Q: The target is the plasmid stabilization system protein from Haliscomenobacter, possibly a single domain of it: MANSYQIVVTPRAEQKLEDIVFYVKENASEETAEKVRKGILETIKSLAKMPTAHPLVPEISTEQVVFRRIMKWSYRIIYTIKENELTVVVVEINHEKEDLEKLKGVIL

The starting nanobody, numbered sequentially along its chain, is: EVQLVESGGGLVQPGGSLRLSCTTSTSNKTILRMGWYRQAPGKQRELVASINILDVIKYADSMKGRFTISRDNARNTVFLEMNNLTTEDTAVYYCNAEAYRFGRPVKDYWGQGTQVTVSS

A: Every structure and binding outcome here is a computed prediction, and none comes from an assay.

Q: What does T30G/N52H do?

A: The mutant ranks far worse than the starting design. Thr30 in CDR1 originally rests against the target's Val8, and Asn52 in CDR2 grazes the target's Leu108. With glycine and histidine there, the model finds no reliable placement for the nanobody, so neither mutation can be singled out.

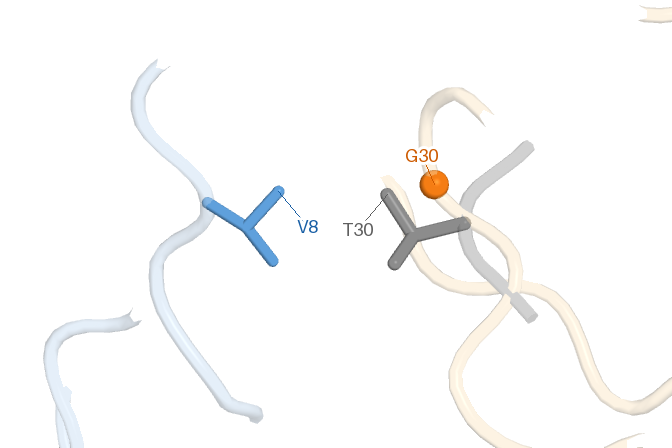
T30G beside the target's Val8, with old side chains in gray, new ones in orange and target residues in blue. Only one of the repeated predictions is pictured each time, with dashes for its possible hydrogen bonds; the text follows the consensus of the predictions, so the two can differ.

Q: How about I53V/L54F/G103R?

A: It ranks lower. In the incumbent, Ile53 and Leu54 of CDR2 cover a greasy target patch of Phe67, Val89, Val91 and Leu108. Backbone hydrogen bonds link Ile53 to the target's Lys82, and Gly103 in CDR3 to its Glu14. The mutant's binding mode is uncertain, and resizing the patch residues or adding arginine's bulk could each be responsible.

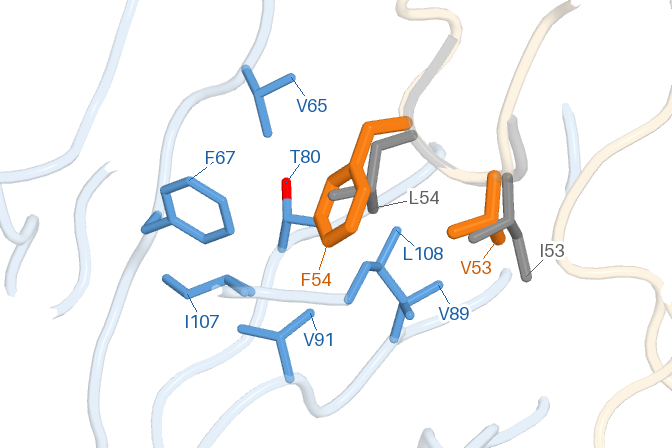
L54F and I53V laid onto the earlier pose, near the target's Phe67, Val89, Val91 and Leu108.

Q: And N52D/Y100F?

A: This mutant is far more likely to bind, by the model, and becomes the incumbent. Asp52 settles against the target's Leu108, which asparagine only brushed. In CDR3, Tyr100 hydrogen-bonded to the backbone of the target's Val9 and lay against Thr10 and Pro11. Phe100 gives up that bond but spreads across Val8, Val9, Thr10 and Pro11. A nonpolar ring may suit this largely hydrophobic stretch, though the two mutations share the credit.

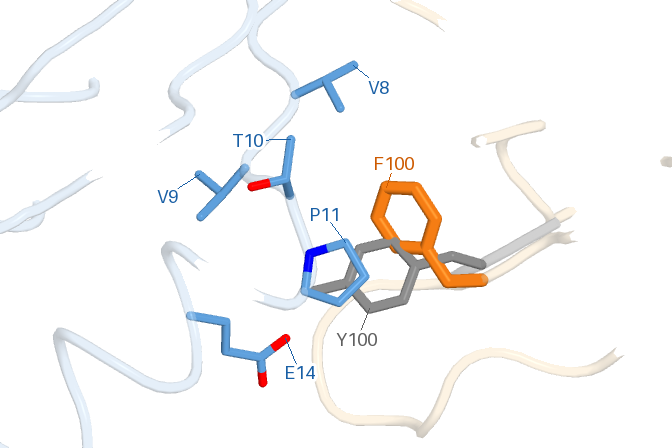
Y100F with the target's Val8, Val9, Thr10, Pro11 and Glu14.

Q: What follows from R33K/V56T?

A: The predicted effect is strongly negative. Arg33 in CDR1 only skims the target's Leu108, and Val56 in CDR2 skims its Gln64 and Val65. Lysine keeps the charge and threonine keeps the shape, yet the mutant has no dependable pose. Such faint contacts do not explain the drop.

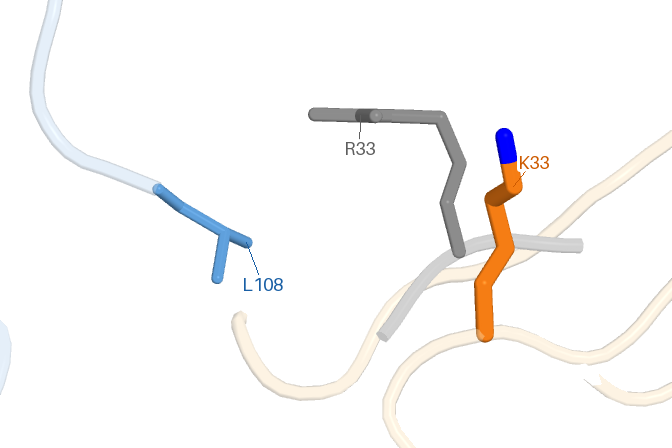
R33K near the target's Leu108.

Q: How does I53Y/L54M/V56Y fare?

A: It ranks much lower, and the nanobody docks differently. Tyr53 lies against the target's Lys38, Gly39 and Glu42, hydrogen-bonding to the last. Met54 meets the target's Lys35, while Tyr56 finds no lasting partner. CDR2 has left the hydrophobic patch, perhaps because these side chains together fit it poorly.

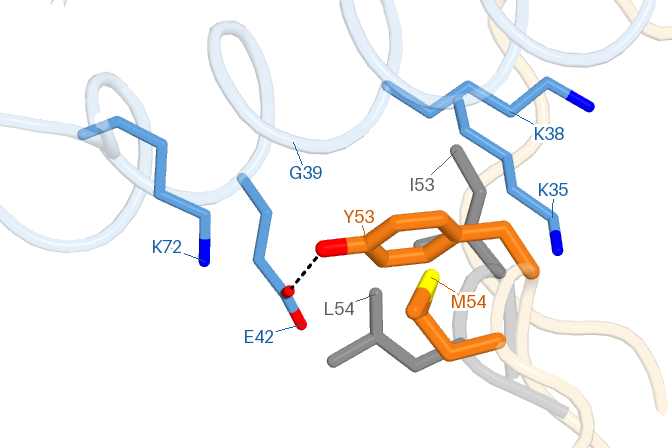
I53Y and L54M with the old binder laid onto the new pose, near the target's Lys35, Lys38, Gly39 and Glu42.

Q: What about T30S alone?

A: The predicted effect is positive, and Ser30 is carried forward. Serine keeps threonine's hydroxyl but lacks its methyl, and the firm contact with the target's Val8 becomes a light one. Less contact does not itself explain a gain, though an unbranched side chain may sit more easily here.

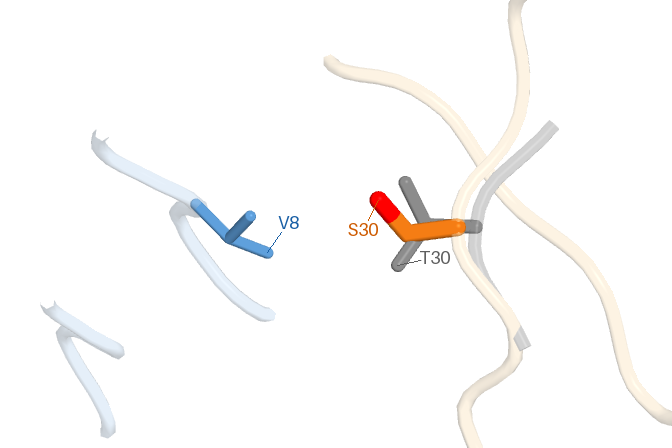
T30S next to the target's Val8.

Q: What happens with R33E?

A: By the model, the mutant is far less likely to bind. The charge is reversed, and Glu33 loses arginine's glancing contact with the target's Leu108. That is little to lose, so arginine may matter through electrostatics or by supporting nearby binder loops.

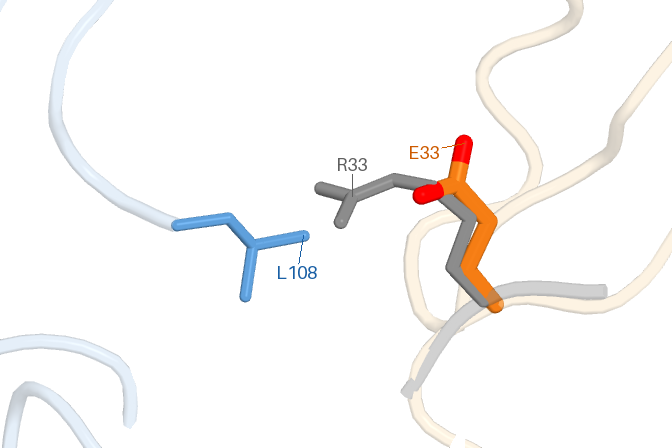
R33E and the target's Leu108.

Q: And N28G?

A: It ranks about level with the incumbent, which stays. Neither asparagine nor glycine at this CDR1 position holds a contact with the target, consistent with the side chain contributing little.

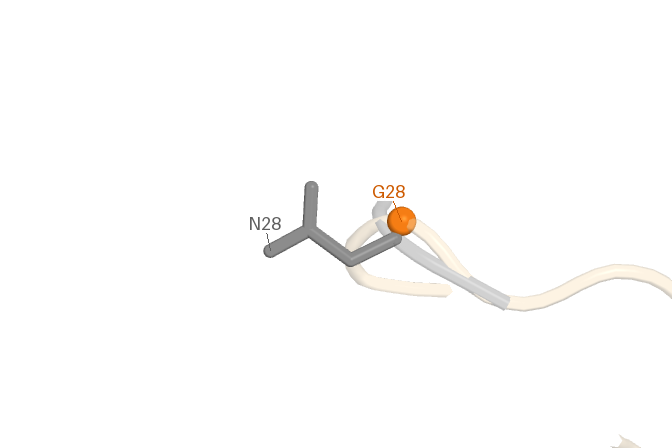
N28G, with no target residue close enough to be drawn.

Q: What does N28G/I57P/R104S give?

A: It ranks higher, and all three mutations enter the incumbent. Gly28 still sits clear of the target. Pro57 in CDR2 brushes the target's Gln64, where isoleucine had no regular contact, and Ser104 in CDR3 drops arginine's slight touch on the target's Glu14. The binder's Leu54 also gains contact with the target's Val65. Proline may stiffen CDR2 helpfully, but its effect cannot be separated from the others, even though N28G was neutral alone.

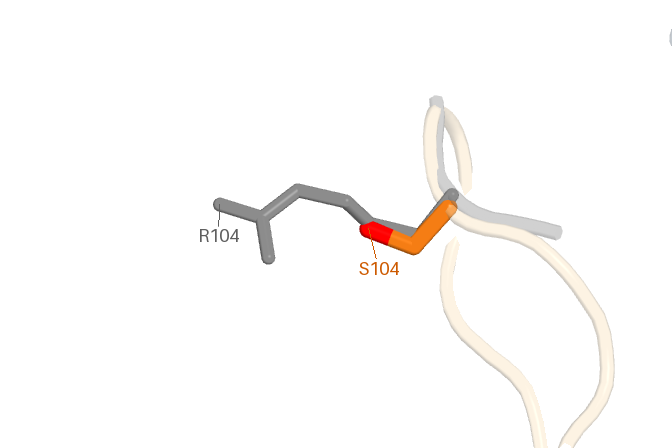
R104S, with no target residue within drawing range.

Q: How does I53V/L54P compare?

A: It ranks far worse, with no trustworthy docked arrangement. Ile53 has been resting on the target's Val89 and Leu108, and Leu54 on those residues plus Val65 and Phe67. Both replacements offer less hydrophobic reach, and proline could also distort the backbone beside the hydrogen bond to the target's Lys82.

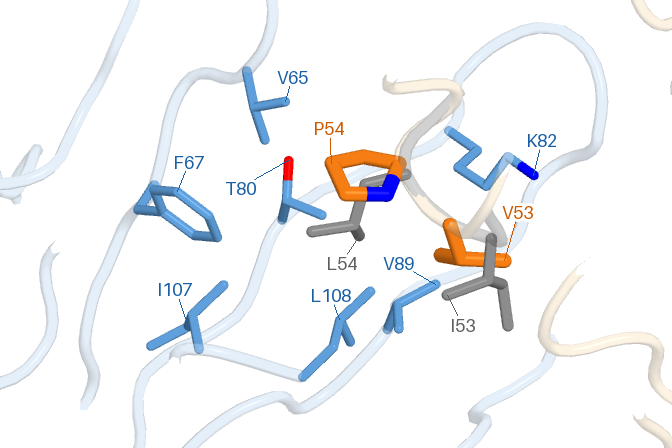
L54P and I53V laid onto the earlier pose, with the target's Val65, Phe67, Lys82, Val89 and Leu108.

Q: What about S30V/F100Y?

A: The predicted effect is negative. Val30 touches the target's Val8 lightly, as serine does. Tyr100 recovers the hydrogen bond to the target's Val9 backbone and keeps Pro11, but loses phenylalanine's close contact with Val8 and Thr10. That may be a poor trade, although valine could also contribute.

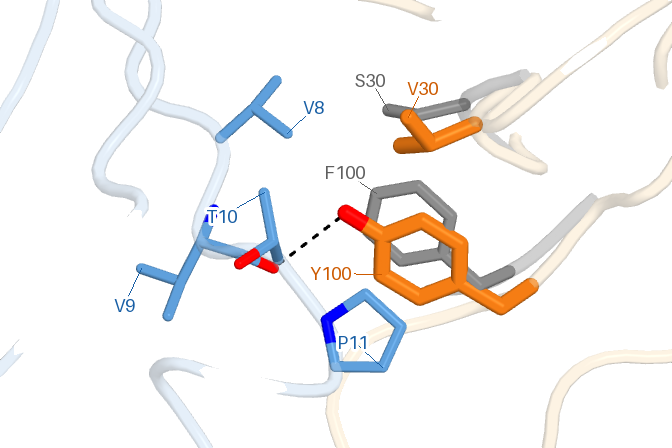
F100Y and S30V with the target's Val8, Val9, Thr10 and Pro11.

Q: And L54I/G103A?

A: This one ranks lower. Ile54 keeps leucine's partners on the target and adds Thr80, Ala103 retains the backbone hydrogen bond to the target's Glu14, and framework residue Asn73 gains a hydrogen bond to the target's Glu85. The contacts therefore do not account for the result. Isoleucine's branching or the loss of glycine's flexibility might strain a loop.

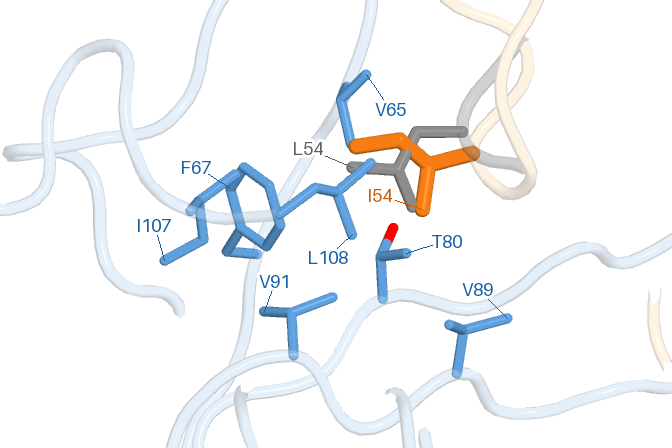
L54I among the target's Val65, Phe67, Thr80, Val89 and Leu108.

Q: What does R33W do?

A: The mutant is less likely to bind, by the model. Despite its large ring, Trp33 makes no sustained contact with the target, whereas arginine grazes Leu108. Every replacement tried here has come with a decline, suggesting a role for arginine that its contacts do not reveal.

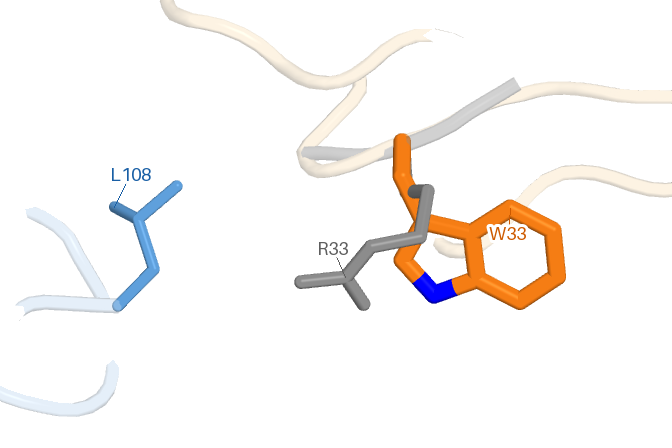
R33W in the vicinity of the target's Leu108.

Q: How does S30V/V56I/F100Y turn out?

A: It ranks much worse. Val30 now presses on the target's Val8, and Ile56 on Gln64 and Val65, all previously light contacts. Tyr100 hydrogen-bonds to the target's Val9 backbone and lies along Val9, Thr10 and Pro11, leaving Val8. Meanwhile, the binder's Leu54 loses Val65. The drop is steeper than for S30V/F100Y, so the added isoleucine may be crowding out its neighbor.

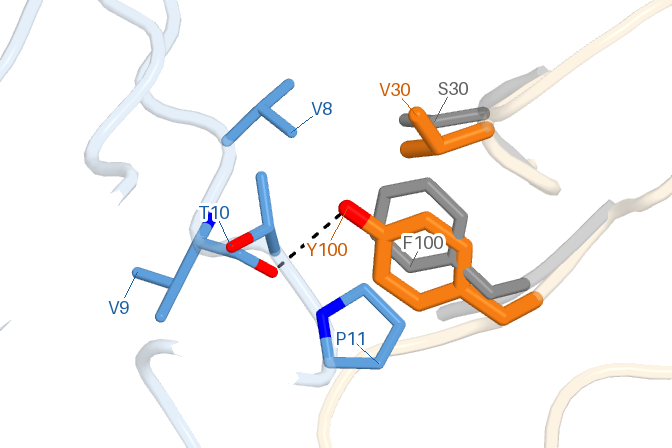
F100Y and S30V beside the target's Val8, Val9, Thr10 and Pro11.

Q: What about L32V alone?

A: Its predicted effect is strongly negative. Leu32 in CDR1 sits firmly against the target's Pro11, which the shorter valine hardly reaches. The binder's Phe100 picks up contact with the target's Val9, but that does not compensate. Leucine's length appears important for covering the nonpolar proline ring.

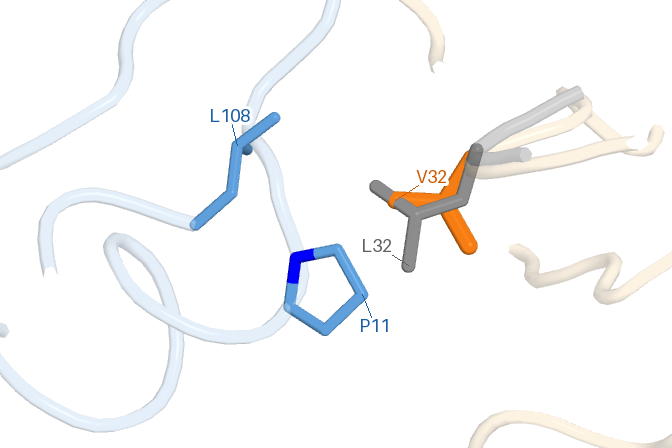
L32V with the target's Pro11 and Leu108.

Q: And D52L/F100Y?

A: By the model, binding is far less likely. The incumbent has Asp52 against the target's Leu108 and Phe100 against Val8, Thr10 and Pro11, but the mutant cannot be placed with confidence. Leucine might seem a natural partner for Leu108, yet aspartate's small polar side chain could help shape CDR2. With tyrosine returning too, the cause remains open.

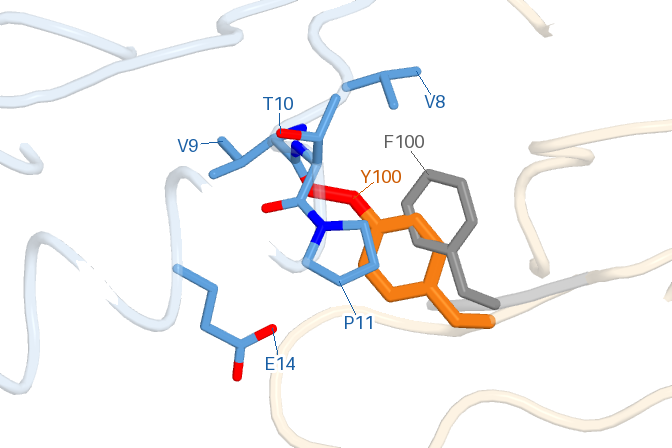
F100Y near the target's Val8, Val9, Thr10, Pro11 and Glu14.

Q: What does L32V/L54M/R101Y do?

A: It ranks far lower, and its pose is unresolved. The mutations alter Leu32 on the target's Pro11, Leu54 on the hydrophobic patch, and Arg101 in CDR3, which just grazes the target's Glu14. L32V alone already causes a large drop, so little can be concluded about the other two.

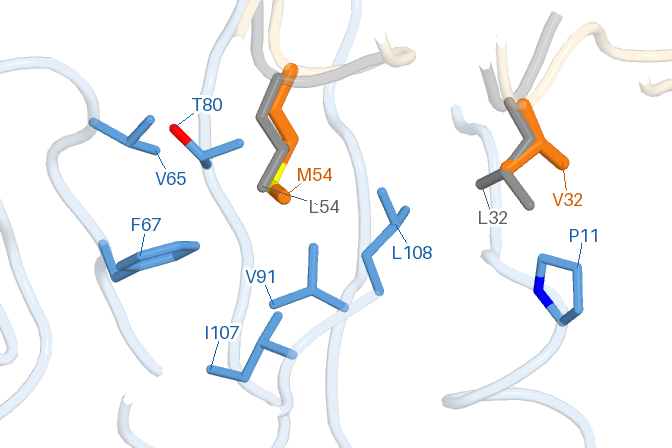
L54M and L32V with the target's Pro11, Val65, Phe67 and Leu108.

Q: Which design comes out best overall?

A: The one carrying N28G/T30S/N52D/I57P/Y100F/R104S, which ranks far better than the start and has a confidently predicted interface. Its sequence is: EVQLVESGGGLVQPGGSLRLSCTTSTSGKSILRMGWYRQAPGKQRELVASIDILDVPKYADSMKGRFTISRDNARNTVFLEMNNLTTEDTAVYYCNAEAFRFGSPVKDYWGQGTQVTVSS

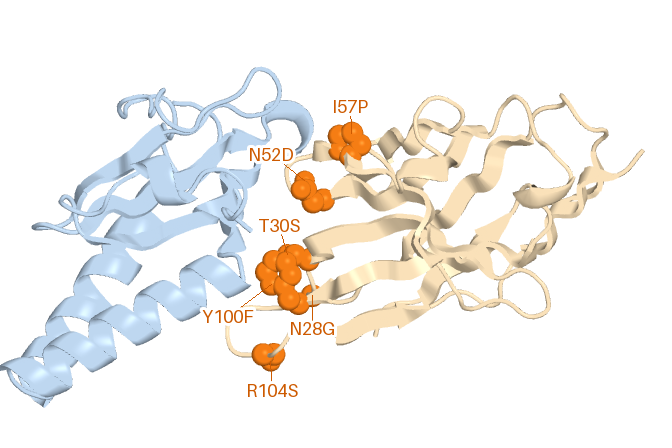
The whole final complex, with the target in pale blue, the binder in pale orange and side chains that differ from the start as orange spheres.

Q: What does this target want from a binder?

A: The predictions favor well-fitted hydrophobic side chains on two neighboring surfaces. On the first, the binder's Phe100 covers the target's Val8, Thr10 and Pro11, with Leu32 and Val106 also against Pro11, and Phe102 against Val9 and Glu14. The evidence for a leucine-length side chain at binder position 32 is direct, while phenylalanine's advantage over tyrosine at 100 rests on combined mutants. On the second surface, the aliphatic Ile53 and Leu54 together cover the target's Val65, Phe67, Val89 and Leu108, with Asp52 also against Leu108.

Polar contacts border these surfaces. The backbones of the binder's Ile53 and Gly103 hydrogen-bond to the target's Lys82 and Glu14, respectively. The binder's Asp55 forms a salt bridge with Lys82, and its framework Arg71 forms one with Glu85, which Asn73 also touches. Each of those bridging residues lies near a like charge as well, and neither was varied.

The predictions also favor keeping Arg33 and a small serine at binder position 30. They weigh against shortening Leu32 and, with less certainty about individual mutations, against reshaping Ile53 and Leu54 or enlarging Val56 and Gly103. Extra contacts alone are no guide, since several mutants gain them and still rank lower.